# An antibody Fv against a bacterial response regulator

The target was a bacterial two-component system response regulator, possibly a single domain of it: MSAKEKTILIVDDELEVSELFSEMLTLVGFQVRSSHHYQHAIESINTSPPDGIVLDVMMPETSGLEVLNFVRKHPIYRDIPVVIVSSKGFPVDIDNGVKAGANIYLTKPVSFPDLTRAVQNALQASR

The starting Fv, heavy and light variable domains: VH: DVKLVESGGGLVKLGGSLKLSCAASGFTFSKHYMSWVRQTPEKRLELVAVIANVGDAAYYPDTVKGRFTISRDNAQNTLYLQMSSLKSEDTALYYCARKGLVGISGLDYWGQGTTLTVSS VL: DVVMTQTPLSLPVSLGDQASISCRSSQSLEQGEDPPKLHWYLQKPGQSPKLLIYKVSNRASGVPDRFSGSGSGTDFTLKISRVEAEDLGVYFCSQGTFQPYTFGGGTKLEIK

The site combined a helical face (target L15 to L27), an adjoining strand with its loop (target Q31 to H37), and nearby target H40, F112 and P113. The heavy chain covered target L27 and F112, while light CDR-L1 ran alongside the strand. Antibody residues are marked heavy or light and numbered sequentially along each chain.

Structures and outcomes alike are computational, so every change in binding was predicted, not measured. Each variant was compared with its parent, the best design up to that point.

## The strand edge and helical face

Heavy V102A/light E33P was strongly disfavored by the calculation. In the parent, heavy V102 in CDR-H3 lay against target E16 and E19, while light E33 in CDR-L1 paired its backbone with target S34 and hydrogen-bonded to H36 and H40. The variant could not be placed reliably. Proline lacks an amide hydrogen and may have broken the pairing, though alanine also offered less surface.

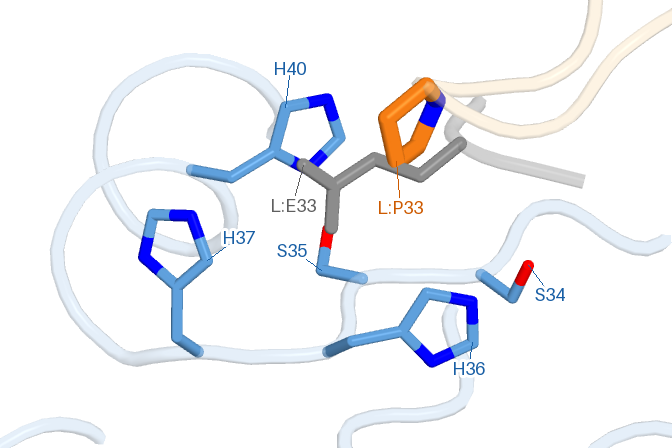
Light E33P near target S34, S35, H36 and H40, with the old side chain gray, the new one orange and the target's residues blue. Only one of the repeated predictions is pictured each time, with dashes for its possible hydrogen bonds; the description keeps to bonds found in a majority of the models.

With heavy V50F/light G32I, predicted affinity decreased sharply. Heavy V50 in CDR-H2 had rested on target L27, and light G32 had grazed target R33 and S34. No trustworthy complex emerged, and either larger side chain could have crowded the interface.

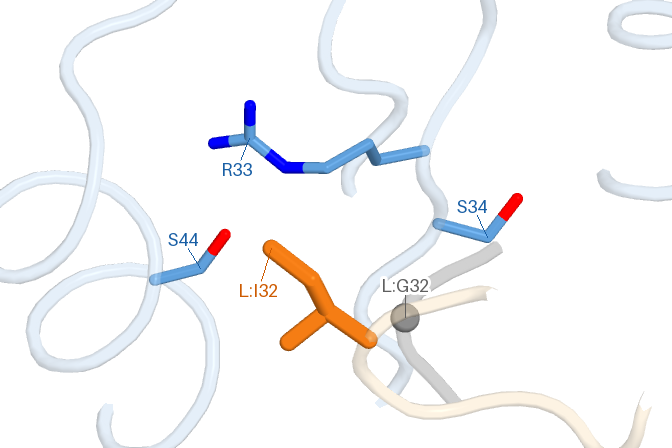
Light G32I beside target R33, S34 and S44.

Heavy G55E/light D34N was predicted to be beneficial and became the parent. Heavy position 55, in CDR-H2, made no lasting contact in either form. Light N34 kept the aspartate's hydrogen bonds to target S34 and H36 and added one to S18. Elsewhere, light Q31 bonded to target S22, and heavy Y33 and A52 met target F112. A neutral amide plausibly suited the acidic helix better than a carboxylate, but neither substitution was tested alone.

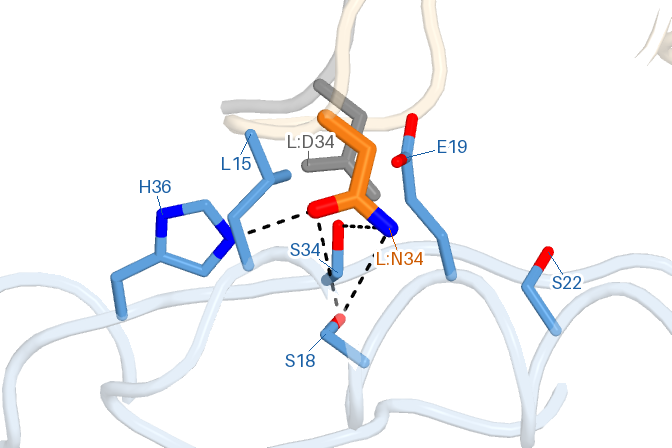
Light D34N among target S18, E19, S34 and H36.

## The acidic helix and CDR-L1

Heavy K99R, in CDR-H3, was predicted to be neutral, so the parent stayed. Arginine preserved the salt bridge to target E23, although close packing there and between heavy V102 and target E19 was lost. Either positive side chain apparently served.

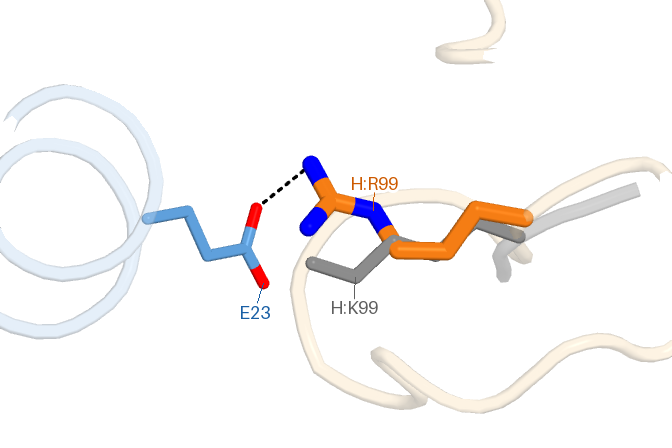
Heavy K99R opposite target E23.

The calculation heavily disfavored heavy Y59I/light Q31N. Heavy I59, in CDR-H2, still touched target L27 as tyrosine had. The shorter light N31 kept its backbone pairing with target S34 but bonded to the backbone of target V32 instead of S22. Light E33 lost its own pairing with target S34 and approached the like-charged E19, suggesting that the loop had shifted unfavorably.

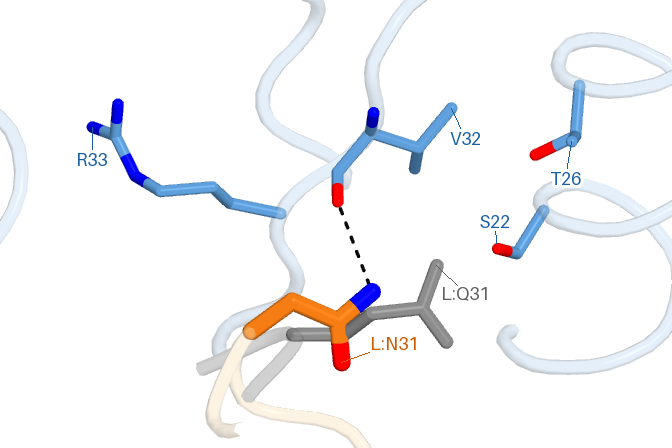
Light Q31N near target S22, T26, V32 and R33.

Light E33D/Q99T was predicted to be tolerated, without a gain that would replace the parent. Light D33 retained the contacts with target S34, S35, H36 and H40, and light T99, in CDR-L3, leaned on target T26 like the glutamine. Both shorter side chains seemed adequate.

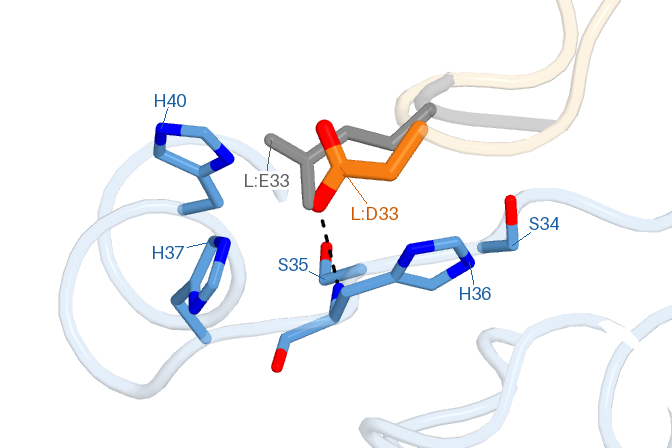
Light E33D alongside target S34, S35, H36 and H40.

Heavy V102I/light N34K was predicted to be very damaging. Heavy I102 added target E16 to the valine's contacts with E19 and L20. Light K34 formed a salt bridge with target E19 but gave up the hydrogen bonds to S34 and H36. Meanwhile light K55, in CDR-L2, lost its bridge to target E19, and light Q31 released target S22. The new charge pair may simply have displaced an existing one.

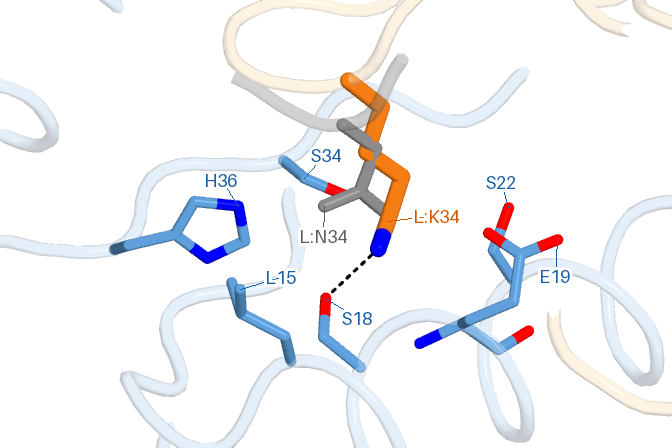
Light N34K among target S18, E19, S34 and H36.

Heavy K99R/light K37R left predicted affinity essentially unchanged and was not kept. Heavy R99 again bridged to target E23. Light R37, in CDR-L1, kept the lysine's hydrogen bond to target S22, added one to T26 and lay against E23, while light Q99 left target T26. Since heavy K99R alone had been neutral, the longer reach apparently brought little.

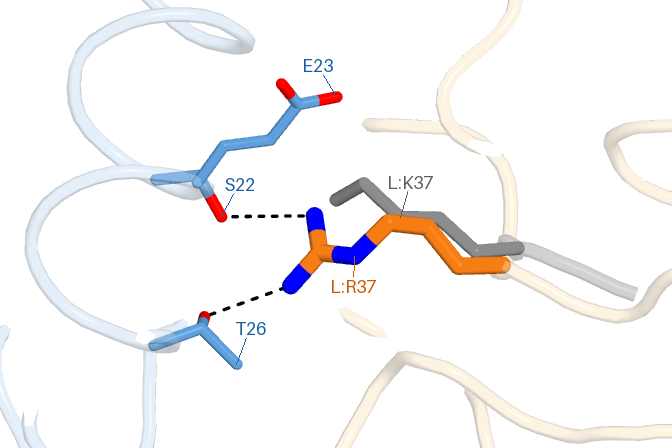
Light K37R facing target S22, E23 and T26.

For light E33R/N34G, the predicted loss of affinity was large. Light R33 turned toward target D12, L15 and S18, abandoning the backbone pairing with S34 and the hydrogen bonds to H36 and H40. Light G34 kept none of the asparagine's contacts. Together they removed much of the loop's polar attachment, probably explaining the result.

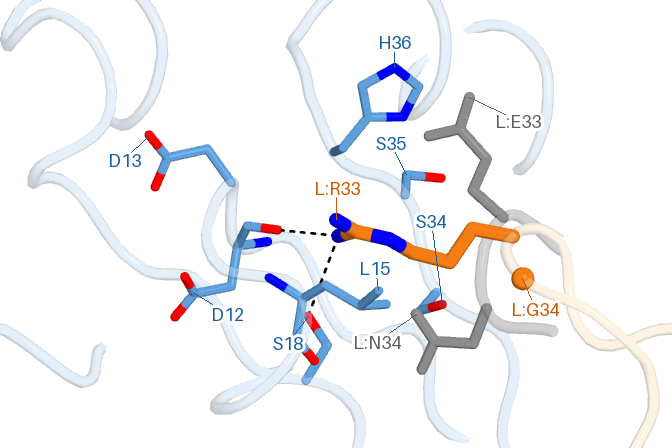
Light E33R/N34G near target D12, L15, S18, S34 and H36.

## CDR-L3 and the surrounding loops

Light T97N increased predicted affinity and was carried forward. Both threonine and asparagine only brushed target T26 from CDR-L3. Light E33 gained a backbone hydrogen bond to target S34, while light Q99 lost contact with target T26. These changes offered no clear explanation, and the effect may have been indirect.

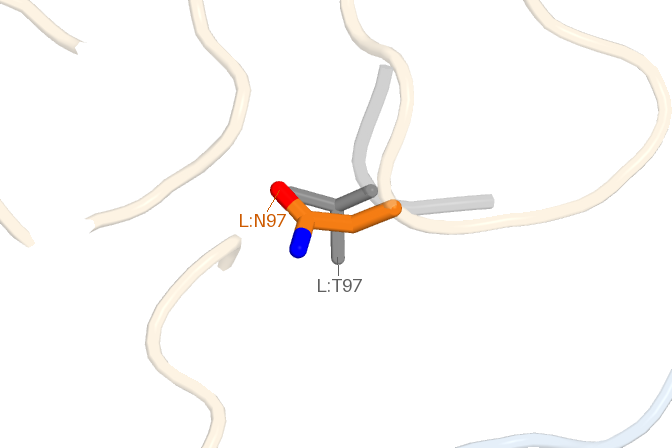
Light T97N, with no target residue close enough to be drawn.

Heavy A52D/light N34H was predicted to be deleterious. In CDR-H2, heavy D52 lost the alanine's contact with target F112, although heavy D56 met target P113. Light H34 held its hydrogen bonds to target S18 and S34 but not H36. A charge beside a hydrophobic patch, or a bulkier ring in the polar site, could each have been responsible.

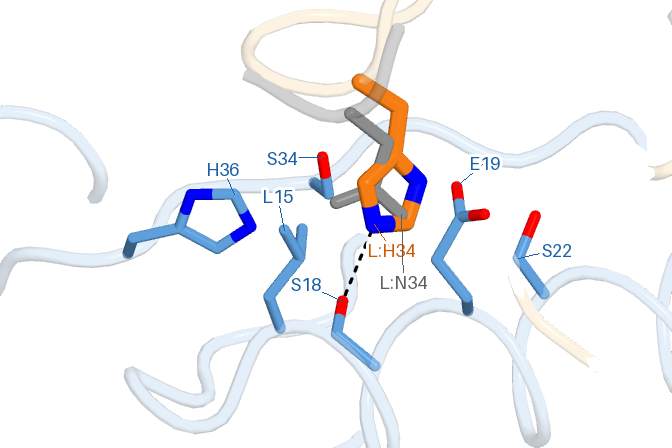
Light N34H among target S18, E19, S34 and H36.

Heavy Y33E/light N34A came out neutral in the calculation, leaving the parent in place. Heavy E33, in CDR-H1, still reached target L27 but not F112, and light A34 lost the asparagine's hydrogen bonds. Light K37 replaced light K55 as the partner of target E19. The contacts did not explain why these losses cost so little, but neither original side chain appeared indispensable.

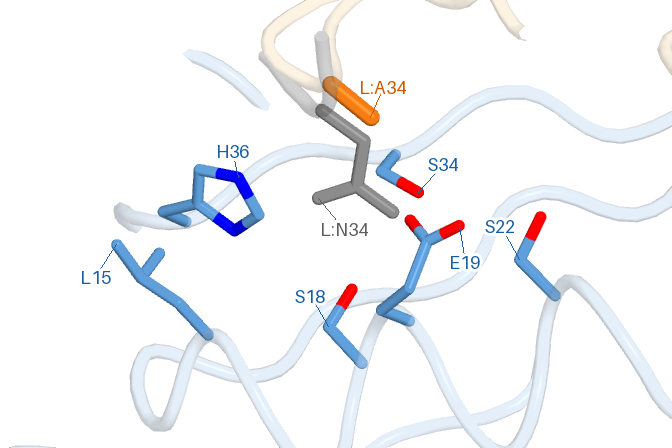
Light N34A near target S18, E19, S34 and H36.

Predicted affinity decreased with light Y101H, in CDR-L3. Tyrosine had lain against target T26, which histidine scarcely reached. Light Q99 regained contact with target T26 but lost its hydrogen bond to the backbone of L27. This single substitution suggested that the larger ring both covered the helix and helped position its neighbor.

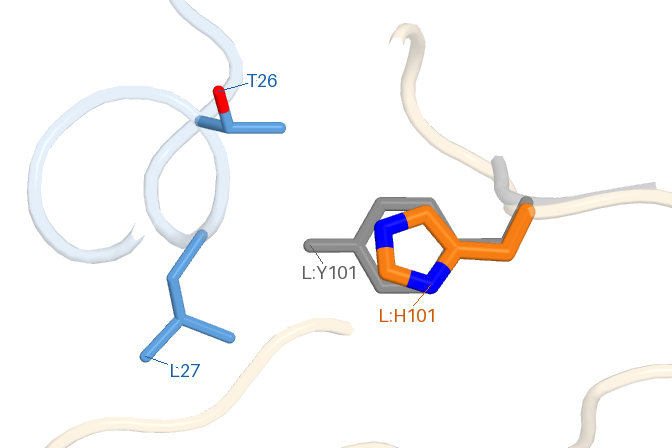
Light Y101H beside target T26 and L27.

Heavy A58Y/light Q99D was predicted to be highly deleterious. Heavy A58, in CDR-H2, had only skimmed target L27, whereas light Q99 had bonded to that residue's backbone and touched target G29. The variant had no dependable binding geometry. Aspartate cannot donate the side-chain hydrogen bond that glutamine can, and tyrosine may have been too large.

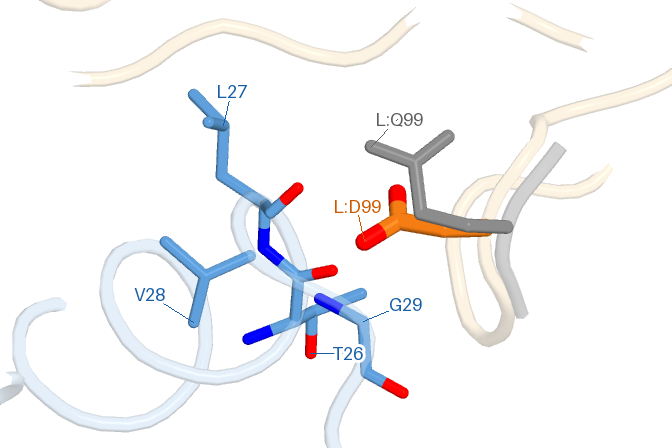
Light Q99D, laid onto the earlier design's pose, near target T26, L27, V28 and G29.

## CDR-H2 and CDR-L1

Heavy A58G/light K37R was favored by the calculation and became the parent. Glycine gave up the alanine's marginal contact with target L27, and heavy Y33 left target F112. Light R37 again extended the lysine's interaction with target S22 to T26 and E23. Those same contacts had brought no gain earlier, so the benefit could have come from the glycine or the combination.

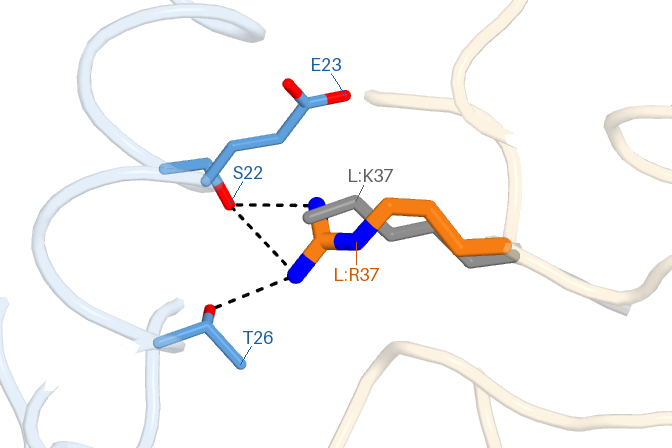
Light K37R against target S22, E23 and T26.

Light E33D, now on its own, was predicted to be neutral and was not retained. Aspartate reproduced the glutamate's contacts with target S34, S35, H36 and H40, suggesting that side-chain length mattered little between these acids.

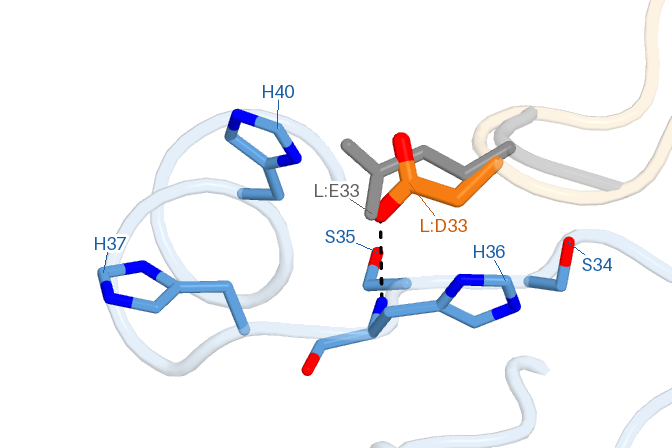
Light E33D next to target S34, S35, H36 and H40.

Light G32R/N97F caused a steep fall in predicted affinity. The parent residues had made only glancing contacts, light G32 with target S34 and light N97 with target T26, and no reliable complex was obtained. Both replacements of light G32 had now accompanied this outcome, hinting at a need for glycine's size or flexibility, though neither was isolated.

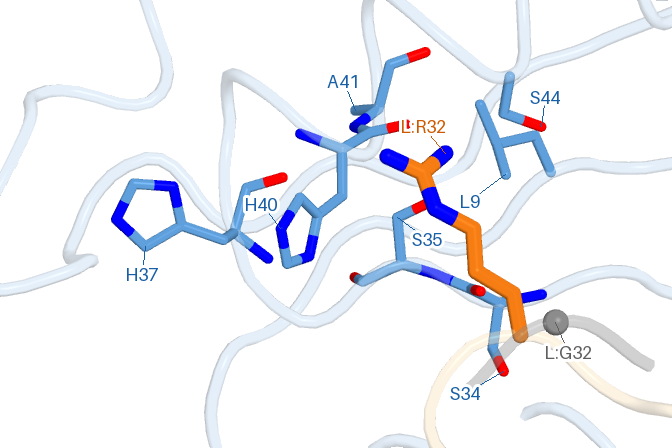
Light G32R, laid onto the earlier design's pose, near target S34, S35, H37 and H40.

## The interface as a whole

The best design carried heavy G55E/A58G and light D34N/K37R/T97N. It was strongly favored over the start by the calculation, and its interface was modelled with confidence.

Its sequence: VH: DVKLVESGGGLVKLGGSLKLSCAASGFTFSKHYMSWVRQTPEKRLELVAVIANVEDAGYYPDTVKGRFTISRDNAQNTLYLQMSSLKSEDTALYYCARKGLVGISGLDYWGQGTTLTVSS VL: DVVMTQTPLSLPVSLGDQASISCRSSQSLEQGENPPRLHWYLQKPGQSPKLLIYKVSNRASGVPDRFSGSGSGTDFTLKISRVEAEDLGVYFCSQGNFQPYTFGGGTKLEIK

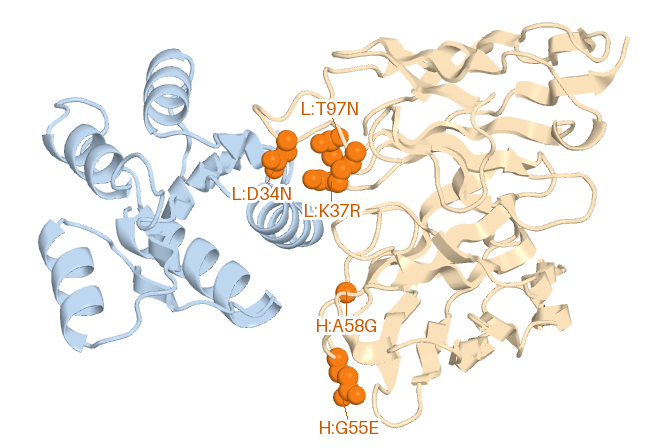
The final complex, with the target pale blue, the binder pale orange and the side chains that differ from the start as orange spheres.

Along the target's strand, the predictions favored a CDR-L1 that preserved backbone pairing with S34: glutamine at light 31, glycine at 32 and either acid at 33. Asparagine at light 34 linked target S18, S34 and H36, although alanine was tolerated in one pairing.

On the helix, they favored lysine or arginine at heavy 99 opposite target E23, with light K55 meeting target E19 and light R37 reaching target S22 and T26. Light Y101 was preferred to histidine against target T26, and light N97 to threonine. Small nonpolar residues covered the hydrophobic surfaces: heavy V50 at target L27, heavy A52 and A57 at target F112, and heavy V102 at target L20.

The predictions argued against proline or arginine at light 33, lysine or histidine at light 34, bulk at light 32 and heavy 50 or 58, and aspartate at heavy 52 or light 99. Each of these warnings came from paired substitutions, so individual blame remained uncertain.